The target is the iron donor protein CyaY from Pajaroellobacter abortibovis.

Target sequence: MGRDMESIIYDRRVEDVFRRLDKGLEKVDCSLVDYNREEDVVKMTFRNGKQCVLNTRRAASQIWLAARAKGWHFSYDEASGQWIDGKHGRMELFSTIASIVQEESGLVLQWGE

Starting nanobody, numbered sequentially along the chain: QVQLVESGGGLVQAGGSLRLSCAASGRIDSNTWTGWFRQAPGKERDIVAAIYNSGGGTYYADSVKGRFTISRDNAKNTVYLQMNSLKPEDTAVYYCNATRRGEEDGEKVTSWGQGTQVTVSS

This is the structural model for those sequences.
């Protein structure tokens, strides 16, 4: 038994994030947002070559996001049930991605919750 | 470190209920997940449910959501697993587990109980 409870919970929560991203972006016109997912990385490329890149950071139990020459470090907030970046006034992961996508492509994403 | 003792297992018919208890020998820190794994014959241990010792955070495996409820009583240093609508597939040895991060080094420290058998007959 090599995995601890925190690591198992992190992995399952990351899987939920990826599933939700896949669903929110599955029907998007790829000429507006080119969505590519690898094992631990999600890339969204917009028409002018700008990118929004999401990486998992398992050792820190975080999800990192880079866009607009900025970086966010999201940790799961147990009280709210959301992925929160305290560095930027407690920005929430999915609303932050939606804001970036809207700014870069005009698309209004629906996350289903 | 902290010693964990499970109780409340037993034999129950499908559709029945059991309540497991996990009593800790000392105070559990606020940065600790406490919860349950289970191991069925011939299978790996798998997480069942966990509760974070501050902020009310919980986690449930998909197979038990809506049927099992985890809770804690801090005054008694005890975590409970209420298991309702039990199925034969829930038959396993249930192990209490506590995992915390060290404040200075961030290193994880894990404690296990000895296990309690739950058997659900059809």
């Amino acid at each position: 038994m090599g995995r601890d409870m925190e690591s198992i919970i992190y992995d399952r929560r990351v899987e939920d994030v990826f599933r939700r991203l896949d669903k929110g972006l599955e029907k998007v016109d790829c000429s507006l947002v080119d969505y590519n997912r690898e094992e631990d990385v999600v890339k969204m490329t917009f028409r002018n070559g700008k990118q929004c890149v999401l990486n998992t950071r398992r050792a820190a139990s975080q999800i990192w996001l880079a866009a607009r020459a900025k970086g966010w470090h999201f940790s799961y907030d147990e009280a709210s049930g959301q992925w929160i970046d305290g560095k930027h006034g407690r920005m929430e992961l999915f609303s932050t991605i939606a804001s970036i996508v809207q700014e870069e492509s005009g698309l209004v994403l629906q996350w289903g919750e | 470190q902290v010693q964990l003792v499970e109780s409340g297992g037993g034999l129950v018919q499908a559709g029945g209920s059991l309540r497991l208890s996990c009593a800790a020998s000392g105070r559990i820190d606020s940065n600790t997940w406490t919860g349950w794994f289970r191991q069925a014959p011939g299978k790996e241990r798998d997480i069942v449910a966990a509760i974070y010792n501050s902020g009310g955070g919980t986690y449930y495996a998909d197979s038990v959501k809506g049927r099992f409820t985890i809770s804690r009583d801090n005054a008694k240093n005890t975590v409970y697993l209420q298991m309702n609508s039990l199925k034969p597939e829930d038959t396993a040895v249930y192990y209490c587990n506590a995992t915390r991060r060290g404040e200075e080094d961030g290193e994880k420290v894990t404690s296990w109980g000895q296990g309690t058998q739950v058997t659900v007959s059809s």

All structures and binding outcomes here are predictions, with no measurements behind them.

## Step 1

Q: The binder takes Y52→I, G57→S and T110→N. Y52 rests against target E78, while G57 and T110 graze target E78 and D4, respectively. Is this variant predicted to bind less well?

A: Yes, so the start remains the baseline. S57 meets E78 and N110 hydrogen-bonds to the target's R3 backbone, but I52 finds no steady partner. Binder W33 loses E78, and binder R101 loses its salt bridge to target E6. These losses may outweigh the gains.

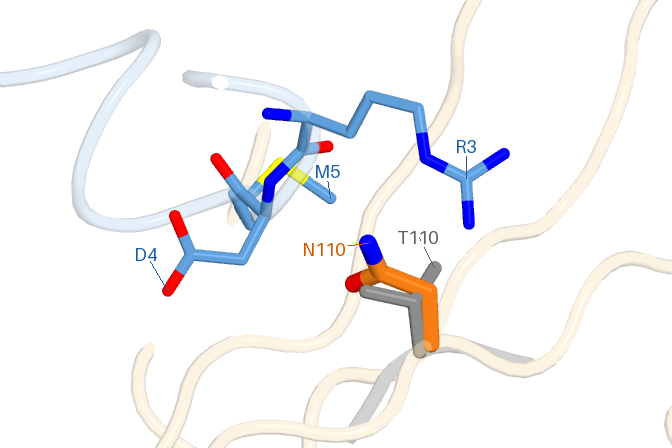
T110→N near target R3, D4 and M5, with the old side chain overlaid in gray, the new one orange and target residues blue. Each close-up shows one of several predicted models, with close polar atoms joined by dashes; a bond that most other predictions lack is treated as absent in the text.

## Step 2

Q: Binder Y59 lies against target I9 and R12, hydrogen-bonding to R12; G102 and V109 have no steady contacts. Are Y59→F, G102→D and V109→T likely to harm binding?

A: No, they likely help, and this becomes the baseline. F59 keeps both neighbours without the hydroxyl, while D102 and T109 stay off the target. Binder R101 gains hydrogen bonds to target S61 and the target's A59 backbone, though binder D46 loses its salt bridge to R12. No swap can be credited alone.

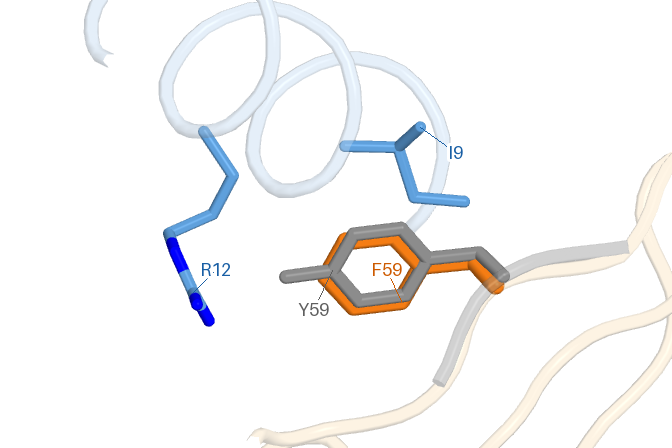
Y59→F beside target I9 and R12.

## Step 3

Q: Binder W33 covers target M5, E6, I9, R13 and E78; Y52 touches E78; K108 pairs with target D4 and E6 and hydrogen-bonds to S7. Is predicted binding preserved, improved or reduced after W33→L, Y52→D and K108→Y?

A: Greatly reduced, with no reliable pose to inspect. Plausibly, the variant suffers from losing a broad ring and a positive charge while placing an acid near E78.

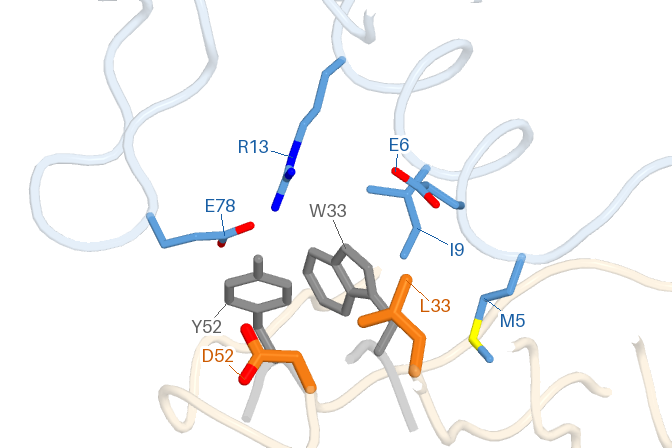
W33→L and Y52→D with target M5, E6, I9, R13 and E78.

## Step 4

Q: Binder G57 skims target E78, F59 touches I9 and R12, and K108 pairs with D4 and E6. Do G57→F, F59→V and K108→H weaken predicted binding?

A: Yes, greatly, and the binder cannot be placed with confidence. Histidine is mostly uncharged, making it a doubtful partner for two acids, but either other swap could matter too.

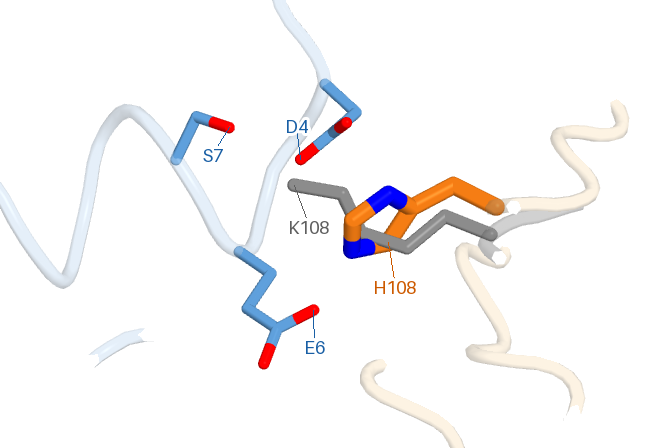
K108→H overlaid on the baseline pose, near target D4, E6 and S7.

## Step 5

Q: Are G57→S, F59→Y and K108→R, at those same three contact sites, likely to be harmful?

A: Yes, likely harmful. S57 hydrogen-bonds to target E78 and Y59 to target R12. However, R108 keeps only the D4 salt bridge and drops the S7 hydrogen bond, and binder W33 loses target R13. The extra hydrogen bonds apparently do not compensate.

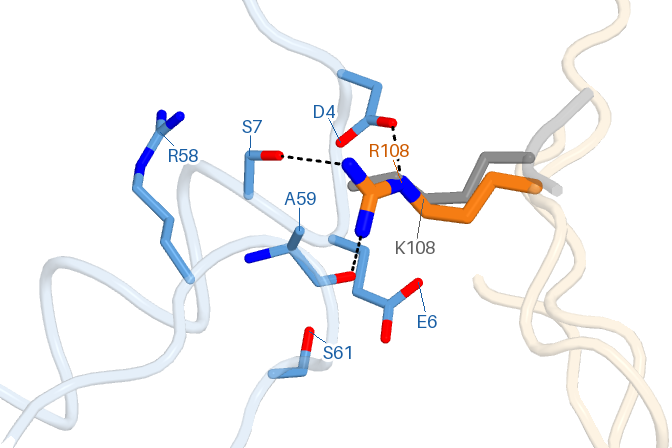
K108→R with target D4, E6, S7, R58, A59 and S61.

## Step 6

Q: The ring of binder F59 lies against target I9 and R12. What happens to predicted binding with F59→N alone?

A: It is reduced. N59 still touches I9 and hydrogen-bonds to R12, as does the backbone of binder Y60, but the packing against R12 is gone. An aromatic face seems to suit that long side chain better than a small amide does.

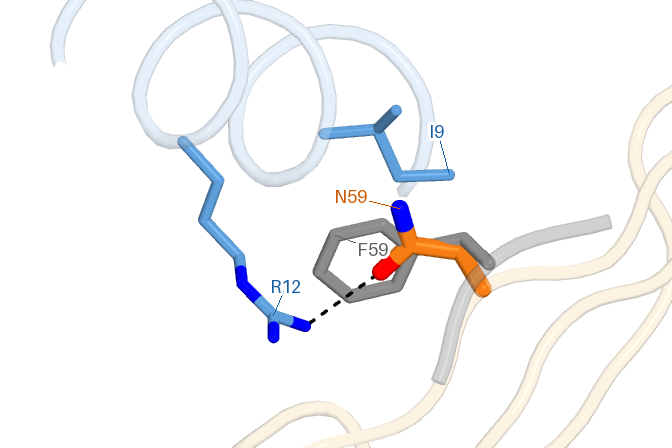
F59→N beside target I9 and R12.

## Step 7

Q: Binder W33 spans target M5, E6, I9, R13 and E78, T34 brushes M5, and T99 touches D4. Is a variant with W33→T, T34→N and T99→S predicted to bind less well?

A: Yes, far less well. T33 reaches only M5, N34 still just brushes it, and S99 hydrogen-bonds to E6. Binder R101 loses its salt bridge and hydrogen bonds. Binder D46, I47 and F59 gain contacts, but probably too little to replace the tryptophan's broad surface.

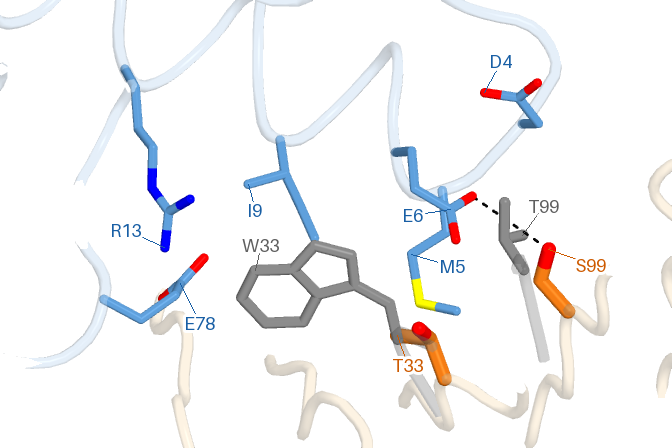
W33→T and T99→S with target D4, M5, E6, I9, R13 and E78.

## Step 8

Q: Binder G57 grazes target E78, F59 meets I9 and R12, and R101 bonds to target E6, A59 and S61. Are G57→I, F59→R and R101→D likely to hurt?

A: Yes, likely very much, and no dependable pose emerges. Repulsion is a reasonable guess: the swaps would put an acid near target E6 and an arginine near target R12.

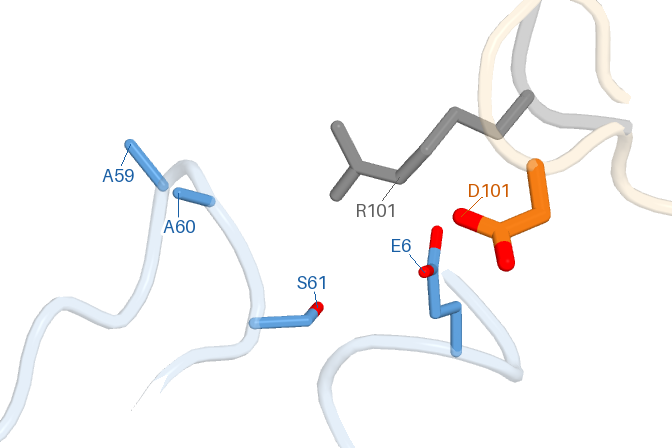
R101→D overlaid on the baseline pose, near target E6, A59, A60 and S61.

## Step 9

Q: Binder T99 sits against target D4. Does T99→L preserve, improve or reduce predicted binding?

A: It improves it, giving a new baseline. L99 reaches both D4 and E6, perhaps because its longer side chain can lie along their carbon portions. Binder D46 regains its salt bridge to target R12. Binder W33 loses target R13 and R101 loses its hydrogen bonds to target A59 and S61, so those contacts look dispensable.

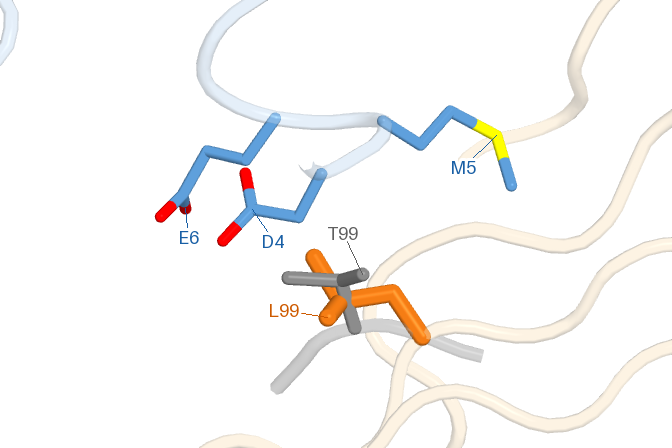
T99→L beside target D4, M5 and E6.

## Step 10

Q: Binder Y52 touches target E78, G56 has no steady partner, and F59 touches I9 and R12. Do Y52→I, G56→A and F59→Y make a weaker predicted binder?

A: No, a stronger one, which becomes the baseline. I52 holds the E78 contact, A56 grazes E78, and Y59 keeps I9 and R12. The backbone of binder T58 gains a hydrogen bond to target R13, suggesting that CDR2 sits better. I52 and Y59 each appeared in losing variants earlier, so their value may depend on context.

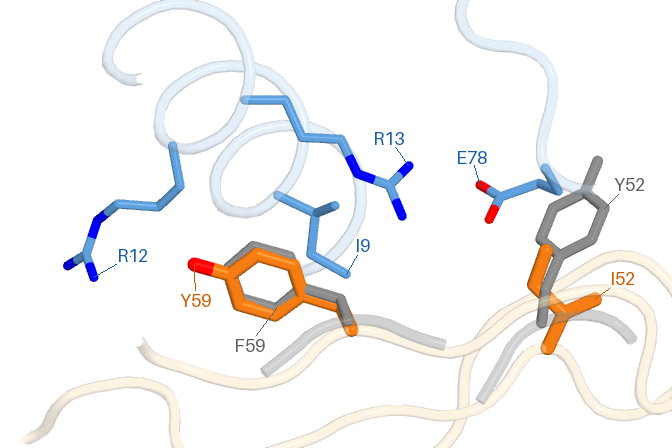
F59→Y and Y52→I with target I9, R12, R13 and E78.

## Step 11

Q: Binder T34 skims target M5, I52 touches E78, and L99 lies along D4 and E6. Are T34→L, I52→L and L99→T likely to be harmful?

A: Yes, likely very harmful. L34 adds nothing, L52 slips off E78, and T99 trades E6 for a hydrogen bond to the M5 backbone. Binder K108 gains one to target S7. Lost packing probably dominates, consistent with step 9.

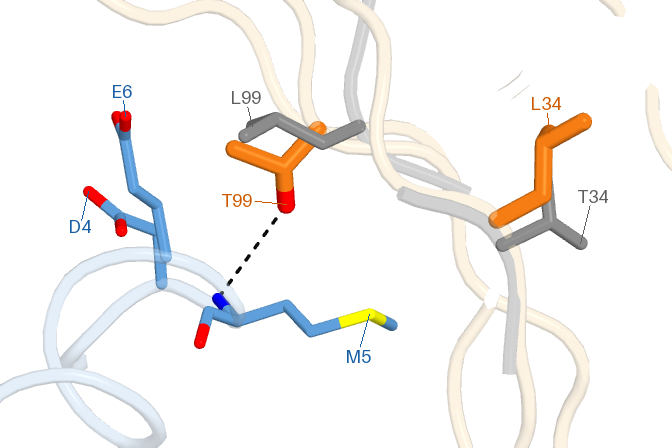
L99→T and T34→L near target D4, M5 and E6.

## Step 12

Q: Binder A50 sits against target M5. Is binding expected to hold, rise or fall with A50→I?

A: It is expected to fall sharply. I50 touches M5, I8 and I9, but the pose shifts: binder D46 loses target R12, I47 loses I9, and I52 loses E78. The extra bulk seems to wedge the partners out of their fit.

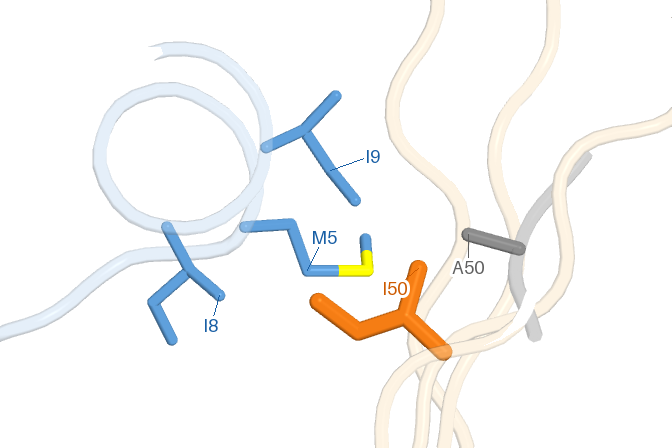
A50→I against target M5, I8 and I9.

## Step 13

Q: Binder G57 makes only glancing contact with target E78. Is the G57→K variant predicted to bind less well?

A: Yes, far less well. K57 touches E78 without forming a salt bridge, while binder I52 loses E78 and binder R101 and K108 lose their bridges to target E6. The loop may need glycine's small size or flexibility.

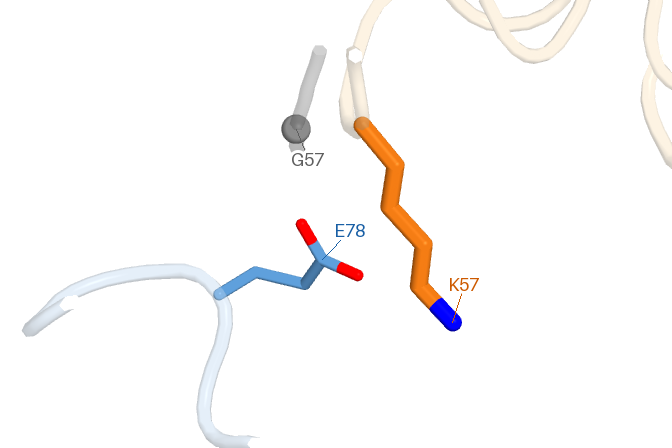
G57→K beside target E78.

## Step 14

Q: Binder I52 touches target E78, G57 grazes it, and L99 covers D4 and E6. Are I52→L, G57→S and L99→T likely to damage binding?

A: Yes, likely severely. S57 hydrogen-bonds to E78, but L52 again misses it, and T99 only brushes D4 and M5. One polar contact appears a poor exchange for packing at two sites.

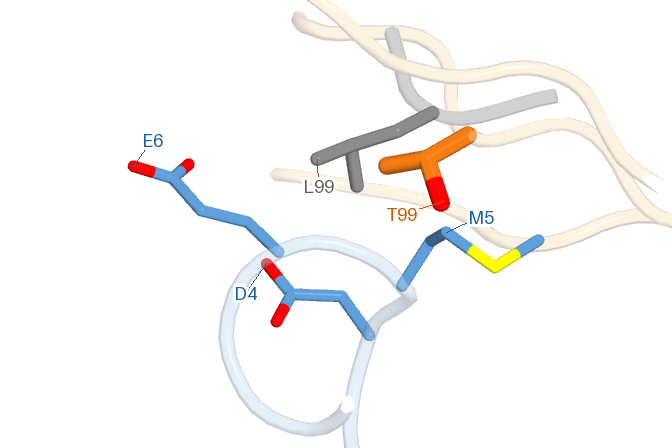
L99→T near target D4, M5 and E6.

## Step 15

Q: Binder T34 and G35 lightly touch target M5, and Y59 rests on I9 and R12. How does predicted binding respond to T34→N, G35→N and Y59→Q?

A: It drops steeply, and the pose is different. Neither asparagine holds a steady contact, and Q59 meets M5 instead. Crowding at binder position 35 or losing the ring at 59 could be responsible.

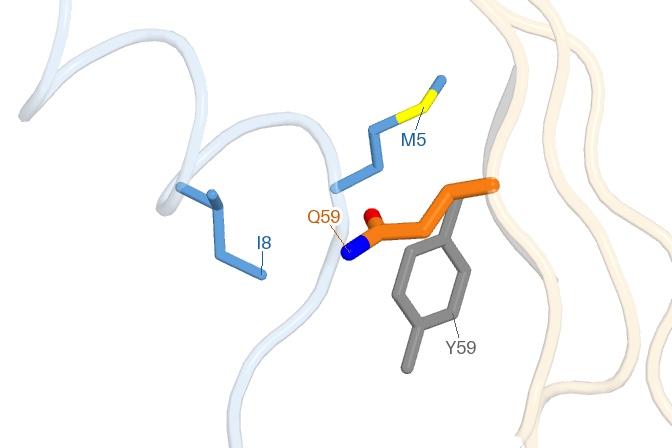
Y59→Q near target M5 and I8, with the old binder overlaid.

## Step 16

Q: Binder G35 skims target M5, L99 touches D4 and E6, and R101 pairs with E6. Do G35→R, L99→I and R101→K weaken predicted binding?

A: Yes, greatly, leaving no trustworthy pose. Two swaps are conservative, so the bulky, charged R35 near hydrophobic M5 is the natural suspect, though it is not tested alone.

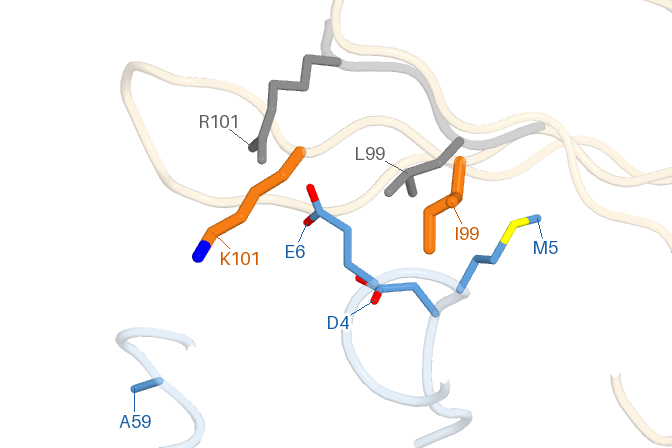
R101→K and L99→I overlaid on the baseline pose, near target D4, M5, E6 and A59.

## Step 17

Q: Binder T34 brushes target M5, G57 brushes E78, and K108 lies against D4 and pairs with both D4 and E6. Are T34→M, G57→S and K108→R likely to be harmful?

A: Yes, likely very harmful. M34 adds nothing, and S57 hydrogen-bonds to E78. R108 keeps both salt bridges but loses the packing against D4, while binder R101 loses its E6 bridge. These changes do not fully explain so large a drop.

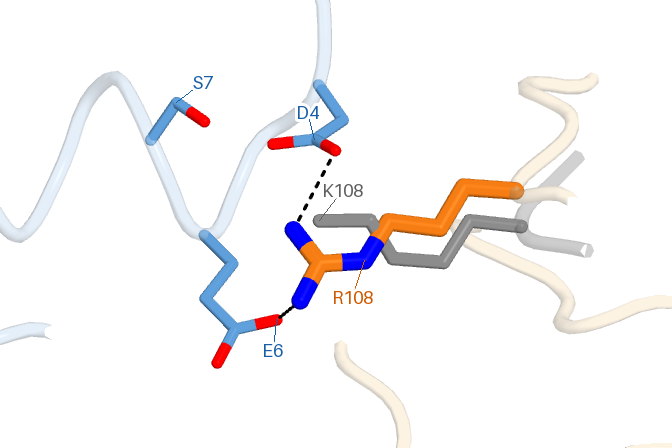
K108→R beside target D4, E6 and S7.

## Step 18

Q: Binder G35 grazes target M5, G57 grazes E78, and Y59 covers I9 and R12. Is predicted binding preserved, improved or reduced by G35→S, G57→D and Y59→K?

A: Greatly reduced, with no credible pose. Like charges may be at fault, since D57 would face target E78 and K59 would face target R12.

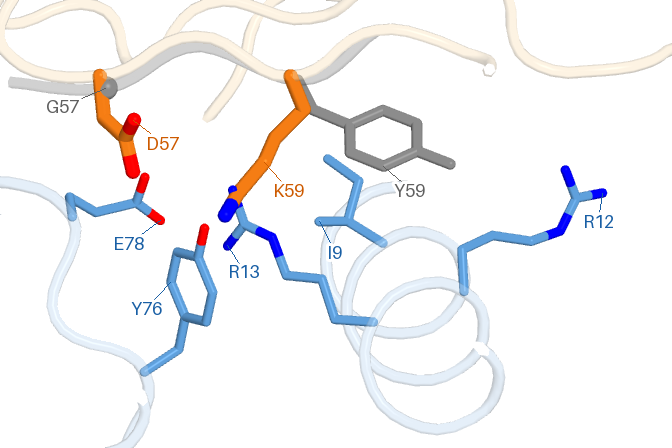
Y59→K and G57→D overlaid on the baseline pose, near target I9, R12, R13, Y76 and E78.

## What the target wants

The best design comes from step 10 and carries Y52→I, G56→A, T99→L, G102→D and V109→T. It is predicted to bind far better than the start, with a confidently modelled interface.

Final sequence: QVQLVESGGGLVQAGGSLRLSCAASGRIDSNTWTGWFRQAPGKERDIVAAIINSGAGTYYADSVKGRFTISRDNAKNTVYLQMNSLKPEDTAVYYCNALRRDEEDGEKTTSWGQGTQVTVSS

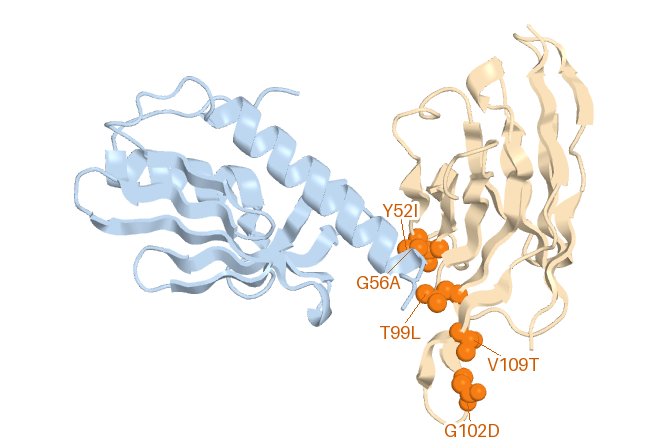
The final complex, with the target pale blue, the binder pale orange and side chains that differ from the start as orange spheres.

The predictions favor close packing around the target's helical M5, I8 and I9, supplied by binder W33, F37, I47, A50 and N97. Position 33 seems to need a broad ring, and 50 a small side chain. Binder 59 does best with tyrosine or phenylalanine against target I9 and R12, alongside the D46 salt bridge to R12 and the T58 backbone bond to R13.

At target D4 and E6, they favor binder L99 for packing, with R101 and K108 for positive charge. Near target E78, the best combination is binder I52, A56 and G57.

They disfavor bulk at binder 50, like charges facing each other, and trading packing for a hydrogen bond. Every variant that replaces binder T34, G35, G57 or K108 also fares worse, although among these only G57 is tested alone.